Substitutions in a minibinder against TsaB

Target, the tRNA threonylcarbamoyltransferase subunit TsaB from Chloroflexota: MILAVDTATRWTGLALHDGTSIIAEHGWRATNTQTIELAPTVSQIWERAGITPTDLKGIAVAIGPGSYTGLRVGLGFAKGLALANGTPLIGVSTLDILAAALPRLTGKLMVVAEAGRTRVCAGLYEWQGRAGWQATATPDIETWTSLLVGLTGPATFAGEITPAGAKLIRGAGKGFRIVPVAASVRRAGYLAEIGWQRLKRGELDDAAALSPIYLRDPAGAIPS

Starting binder, 90 residues: GKLDVLQLLVKYMPKRLKLAEKIFEERYGLPFKDFDSMGGGEYKRILKQLKKKVSETLAKEDEEFLSFMKNKFKEEGANISKEILDKIIR

A model of the two together, with the target as the first chain:
């Protein structure tokens, strides 16, 4: 069994994967309640599945990019469980979770996560056949304007897109699309699937050493 | 069970995060929410400074909490050092 934990943004995700099927998948928007909701929700998932912590063969966790507070909550829970249970831990990039859920689309895929009031964390993906969507570079923090100026179509946007961002994307011209809102939520089932495939390949992380991915903000964002 | 112990661990983290927020806002005069969504090199430098100051301010409380948590995990069959638990809450 793999347990998946995603608290990288206010969108919270949990899933249980038995190696063949997704047994449970939960997604919700937390309102500063992730620390209260995680353990009870996992307990409900385990009770319904009739399993105990000893049935886990791995824990997949979103490691970023994302919020400082959210990433630490999810990673702290996942590390604590991994160490307490003697279970392997697998860190997964937050944007990869959403990219894995999307089929082939015309052109490039831009996956975004919230990064404050005027900025977004953005990752650019290209379709690589059987490997699906693959990131072309490390994600970066940008304004909507700088992101759009640097991007040639056709391209599809998915993720945590504000109304203002959506307006800018639509106004940037022909060849840019936004997926339906239901396709813009991270599905913890895909986090679990990525974790399962890495577990089978022996691609594991050290629970004591695993750290969140924090991206550099542009110079001068906070005075010295 | 193990989930109850994990909930105790995770519920302690807001105490450290709220103090980090206060220290940040006093030093920079900016909303911590803007910092919370930032990343990269400046984030790492500021994060290191905040972690140090929070740990200095809460040193006794952290030590008491980590000792308590070590015993709670031991009751569930897990022998996790205070050093490892400290890294998790930082």
């Amino acid at each position: 069994m793999i347990l998946a934990v995603d608290t990288a943004t206010r969108w919270t995700g949990l899933a249980l994967h038995d190696g063949t099927s997704i047994i449970a998948e939960h997604g919700w928007r937390a309102t500063n309640t992730q620390t209260i909701e995680l353990a009870p929700t996992v307990s409900q998932i385990w009770e319904r599945a009739g399993i105990t912590p000893t049935d886990l063969k791995g824990i997949a966790v979103a490691i970023g990019p994302g919020s400082y507070t959210g990433l630490r909550v999810g990673l702290g829970f996942a590390k604590g469980l991994a160490l307490a249970n003697g279970t392997p831990l697998i860190g997964v990039s937050t944007l990869d979770i959403l990219a894995a859920a999307l089929p082939r689309l015309t052109g490039k895929l831009m996956v975004v996560a919230e990064a404050g009031r005027t900025r977004v964390c953005a990752g650019l993906y290209e379709w690589q056949g059987r490997a699906g969507w693959q990131a072309t570079a490390t994600p970066d923090i940008e304004t909507w304007t700088s992101l759009l100026v640097g991007l040639t179509g056709p391209a599809t946007f998915a993720g945590e897109i504000t109304p203002a961002g959506a307006k800018l994307i639509r106004g940037a011209g022909k060849g840019f699309r936004i997926v339906p809102v239901a396709a813009s939520v991270r599905r913890a089932g895909y986090l679990a699937e990525i974790g399962w495939q890495r577990l089978k390949r022996g691609e594991l992380d050290d629970a004591a050493a695993l750290s969140p991915i924090y991206l550099r903000d542009p110079a001068g964002a906070i005075p010295s | 069970g193990k989930l109850d112990v994990l909930q105790l661990l995770v519920k302690y983290m807001p105490k450290r995060l709220k103090l980090a927020e206060k220290i940040f806002e006093e030093r920079y005069g900016l909303p911590f929410k803007d910092f919370d969504s930032m990343g990269g090199g400046e984030y790492k430098r500021i994060l290191k400074q905040l972690k140090k100051k929070v740990s200095e301010t809460l040193a006794k409380e952290d030590e008491e909490f980590l000792s308590f948590m070590k015993n709670k995990f031991k009751e569930e069959g897990a022998n996790i050092s205070k050093e490892i638990l400290d890294k998790i809450i930082r």

Binder helix 1 lies along a largely nonpolar target surface that includes Val42, Trp46, Phe77 and Leu81. Nearby, binder Phe73, Ala78 and Ile80 gather around target Ala84. Helix 2 and the start of helix 3 meet target Tyr68 and neighboring loops, while the backbone at the binder's C-terminus hydrogen bonds to target Arg72. All structures and outcomes here are computed predictions that have not been verified by measurement.

There is reason to expect that I89L makes binding neither stronger nor weaker than in the starting design, the first baseline. This helix 4 residue hydrogen bonds to target Arg72 through its backbone, and leucine does the same. A backbone contact plausibly tolerates an exchange between such similar side chains. Ile89 stays.

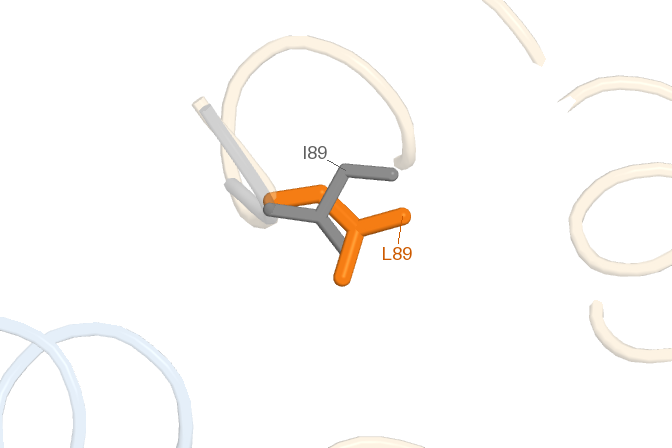
The I89L site, with the old side chain gray and the new one orange; target residues, blue in close-ups, are too distant to appear here. Each close-up shows one of several predicted models, with close polar atoms joined by dashes; a bond that most other predictions lack is treated as absent in the text.

For K2L, the model expects binding to rise sharply. Lys2, at the start of helix 1, rests against target Pro53 and hydrogen bonds to target Asn85. Leucine gives up that bond but touches target Pro53, Leu81 and Ala84. This nonpolar patch probably suits a hydrocarbon side chain better than a charged one. The gain comes even though binder Asp36 and Ser37 lose hydrogen bonds, and the variant becomes the baseline.

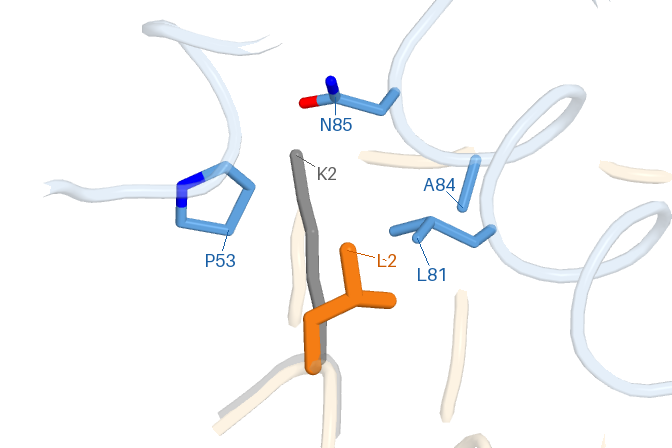
K2L with target Pro53, Leu81, Ala84 and Asn85.

Once D36T is made, the binder is predicted to grip the target about as tightly as the baseline does. Asp36 in helix 2 touches target Ser67 and hydrogen bonds to the backbone of target Tyr68, whereas threonine only grazes target Pro218. The binder shifts, losing some helix 1 contacts but bringing its Val10 against target Val73 and its Pro14 against target Thr69. These exchanges may cancel out. Asp36 is retained.

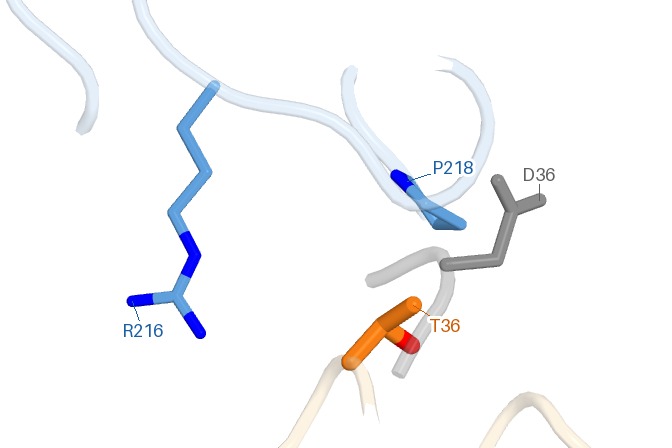
D36T near target Arg216 and Pro218, with the old binder laid onto the new pose.

When L47G is introduced, the modelled complex is about as tight as before. Leu47 in helix 3 leans on target Tyr68, and glycine has no lasting target contact. Either that packing contributes little, or a new hydrogen bond from binder Arg45 to the backbone of target Ile222 compensates. The change is not kept.

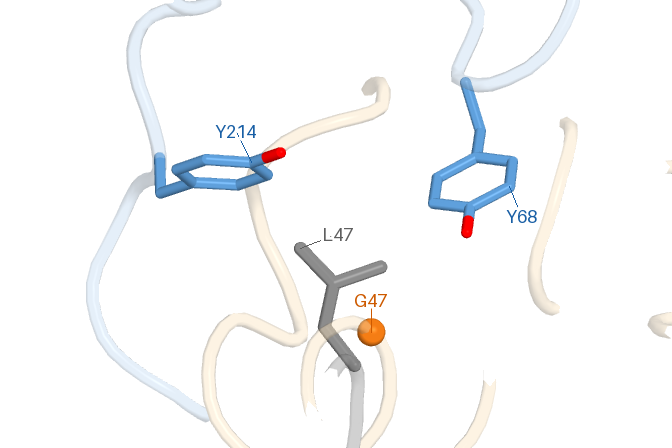
L47G with target Tyr68 and Tyr214.

There is reason to expect that L47K leaves binding strength about where it is. Lysine maintains the contact with target Tyr68, presumably through the hydrocarbon part of its side chain, while binder Tyr43 moves from target Tyr214 to Asp217 and Ile222. With both glycine and lysine tolerated, position 47 appears undemanding. The baseline keeps leucine.

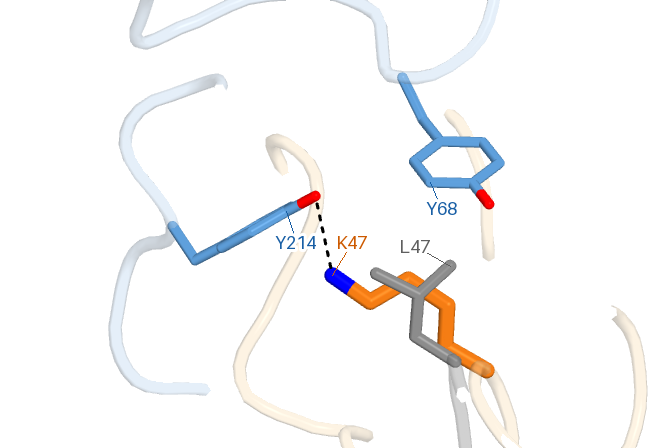
L47K beside target Tyr68 and Tyr214.

For M38V, the model expects binding to hold. Met38, in the loop after helix 2, only brushes target Arg119 and Leu215. The shorter, branched valine settles against target Tyr214, while binder Leu2 loses touch with target Leu81. The new packing brings no evident net benefit, and Met38 stays.

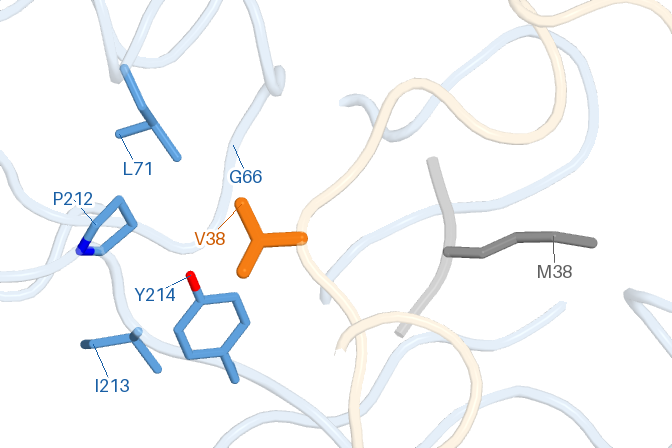
M38V with target Gly66, Leu71, Pro212, Ile213 and Tyr214, the old binder superimposed on the new pose.

Once P14E is made, the binder is expected to grip the target more tightly than the baseline does. Pro14 in helix 1 sits against target Thr35, and glutamate preserves that contact while adding a hydrogen bond to the same residue. Replacing proline also restores a backbone NH, which may help the helix. Either effect could contribute, as could new backbone hydrogen bonds from binder Ile88 and Ile89 to target Arg72. The baseline is now K2L+P14E.

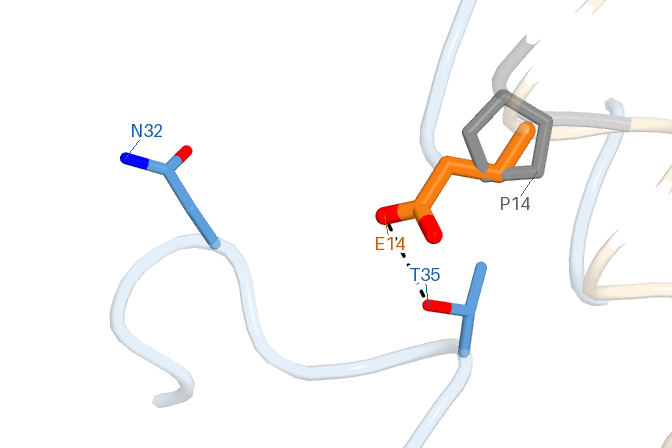
P14E with target Asn32 and Thr35.

When I80R is introduced, the predicted complex is far weaker. Binder Ile80, in the loop before helix 4, covers target Leu83 and Ala84. Arginine makes no stable target contact, probably because its charged end is better off in water than on this nonpolar patch. Binder Ile84 comes against target Leu83, apparently without making up the loss. Ile80 stays.

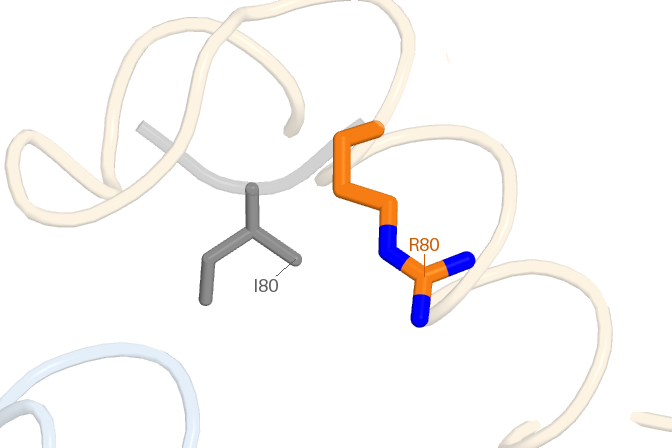
I80R, with the old binder laid onto the new pose and no target residue near enough to draw.

There is reason to expect that E14T makes binding neither stronger nor weaker. Like glutamate, threonine both touches and hydrogen bonds to target Thr35. This suggests that the advantage over proline needs neither a negative charge nor a long side chain. The two residues share a hydrogen-bonding group and an ordinary backbone NH, and this comparison cannot separate their effects. Glu14 is carried forward.

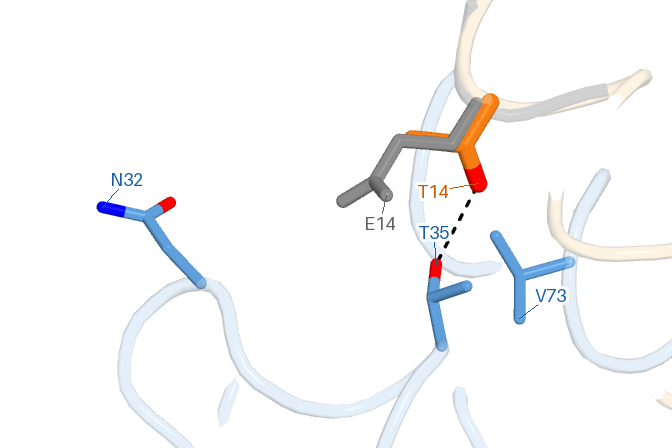
E14T with target Asn32, Thr35 and Val73.

For F35N, the model expects binding to fall. In the baseline, Phe35 of helix 2 lies against target Tyr68, a contact that the smaller, polar asparagine does not sustain. Its neighbors are affected too: binder Asp34 loses a salt bridge with target Arg117, and binder Asp36 leaves target Ser67. The aromatic ring may therefore help seat this whole stretch. Phe35 is retained.

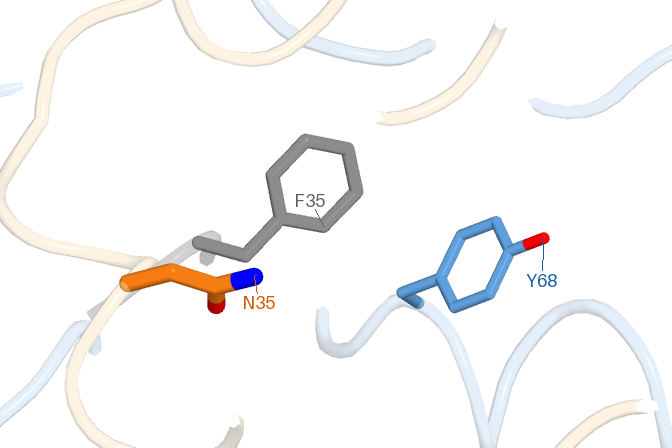
F35N beside target Tyr68.

Once R90W is made, the binder is predicted to hold the target more loosely than the baseline does. The terminal Arg90 hydrogen bonds through its backbone to target Arg72. Tryptophan replaces that bond with packing against target Tyr68 and Arg72, and binder Phe35 loses its own contact with Tyr68. The bulky ring may disturb the arrangement around that tyrosine, a cost that new contacts from binder Phe24 and Tyr28 to target Ile222 do not seem to repay. Arg90 stays.

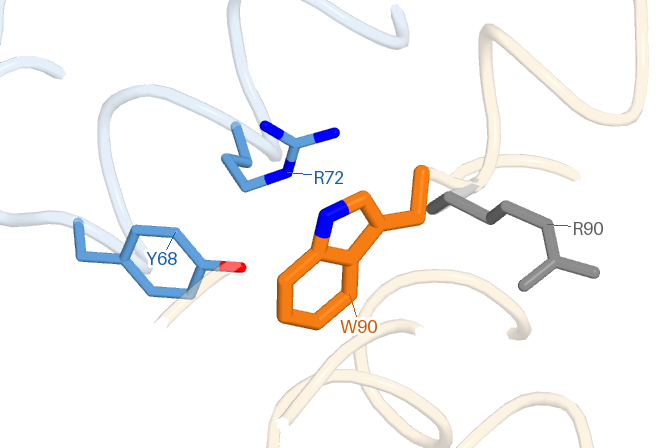
R90W with target Tyr68 and Arg72.

When L58I is introduced, the computed strength of the complex is essentially unchanged. Neither side chain at this helix 3 position keeps contact with the target, so little effect from a conservative change is plausible. Binder Ile88 loses its backbone hydrogen bond to target Arg72 at no apparent cost. The baseline stands.

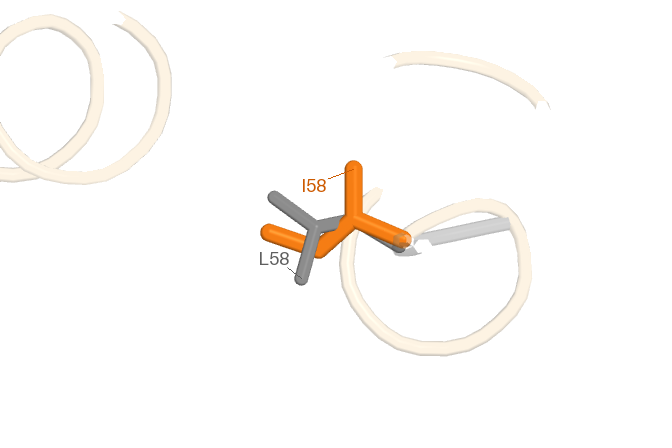
L58I, with no target residue close enough to show.

There is reason to expect that I80W makes binding much weaker. Tryptophan keeps the contacts of isoleucine with target Leu83 and Ala84, reaches target Gly80, and hydrogen bonds to the Leu83 backbone. These local contacts do not explain the result. Farther away, binder Phe32 and Phe35 both leave target Tyr68, so accommodating the large ring may unsettle the rest of the interface. Taken with I80R, this suggests a need for both nonpolar character and moderate size. Ile80 is kept.

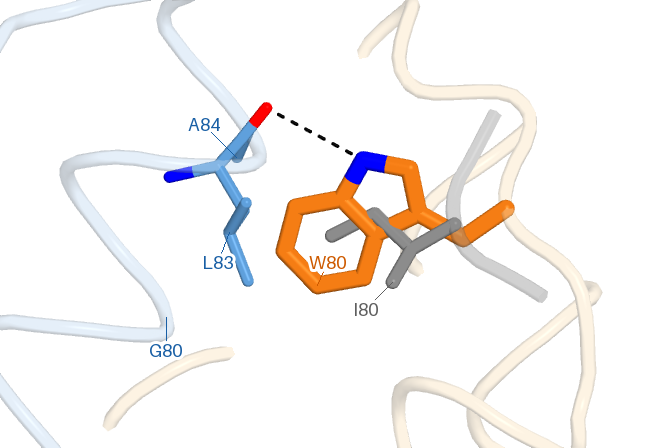
I80W with target Gly80, Leu83 and Ala84.

For F73E, the model expects binding to fall steeply. Phe73 in helix 3 rests on target Ala84, whereas glutamate finds no steady partner on the target. A carboxylate is costly to bury against a methyl group, which probably accounts for part of the decline. Binder Phe32 and Phe35 again lose target Tyr68, although binder Asp36 gains contacts there. Phe73 stays.

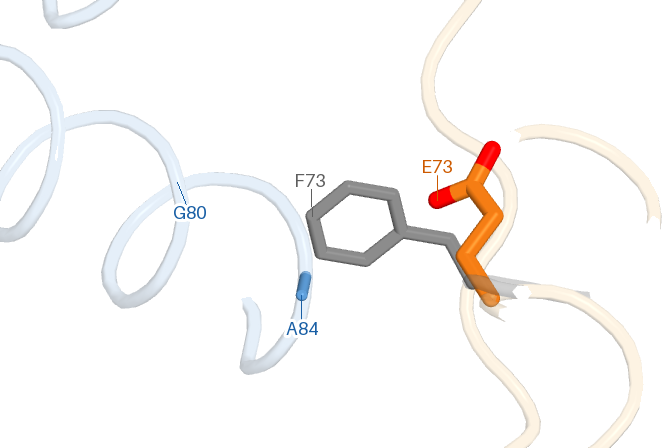
F73E with target Gly80 and Ala84.

Once L17R is made, the binder is expected to grip the target more loosely than the baseline does. Leu17 in helix 1 fits among target Tyr68, Thr69 and Arg72, and arginine retains only the Thr69 contact. Binder Phe35 also parts from target Tyr68. Lost packing and a positive charge placed near target Arg72 are likely reasons, despite new hydrogen bonds from binder Asp36 and Gly40. Leu17 is retained.

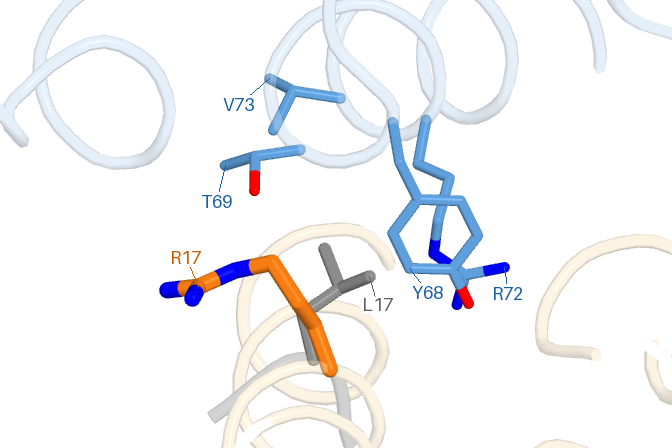
L17R with target Tyr68, Thr69, Arg72 and Val73.

The best variant overall is K2L+P14E, with a confidently modelled interface and predicted binding far stronger than that of the starting design. Its sequence: GLLDVLQLLVKYMEKRLKLAEKIFEERYGLPFKDFDSMGGGEYKRILKQLKKKVSETLAKEDEEFLSFMKNKFKEEGANISKEILDKIIR

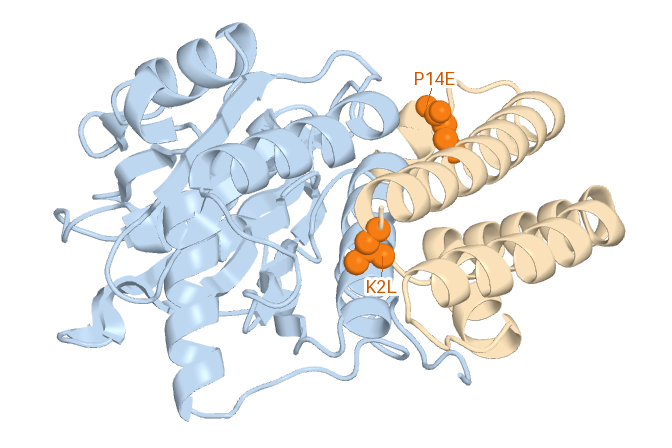
The whole final complex, with the target pale blue, the binder pale orange and the side chains changed by K2L+P14E as orange spheres.

The predictions favor a binder that covers the nonpolar surface around target Ala84 with well-fitted hydrophobic side chains: leucine at binder position 2, phenylalanine at 73 and isoleucine at 80. The charged residue examined at each of these positions fares much worse, as does tryptophan at 80. Binder Leu3, Leu6 and Val10 continue this face over target Phe77, although no variant tests them. At binder position 14, the model favors a residue that can hydrogen bond to target Thr35, with glutamate and threonine serving about equally.

Around target Tyr68 and Arg72, the predictions favor keeping binder Leu17 and Phe35 for their packing, and Arg90 with its backbone hydrogen bond. Binder positions 36, 38, 47, 58 and 89 tolerate the changes tried. The choices to avoid, on these predictions, are charge on the Ala84 patch or arginine at 17, proline at 14, a small polar residue at 35, and bulky rings at 80 or 90, which add local contacts while helix 2 loses packing against target Tyr68.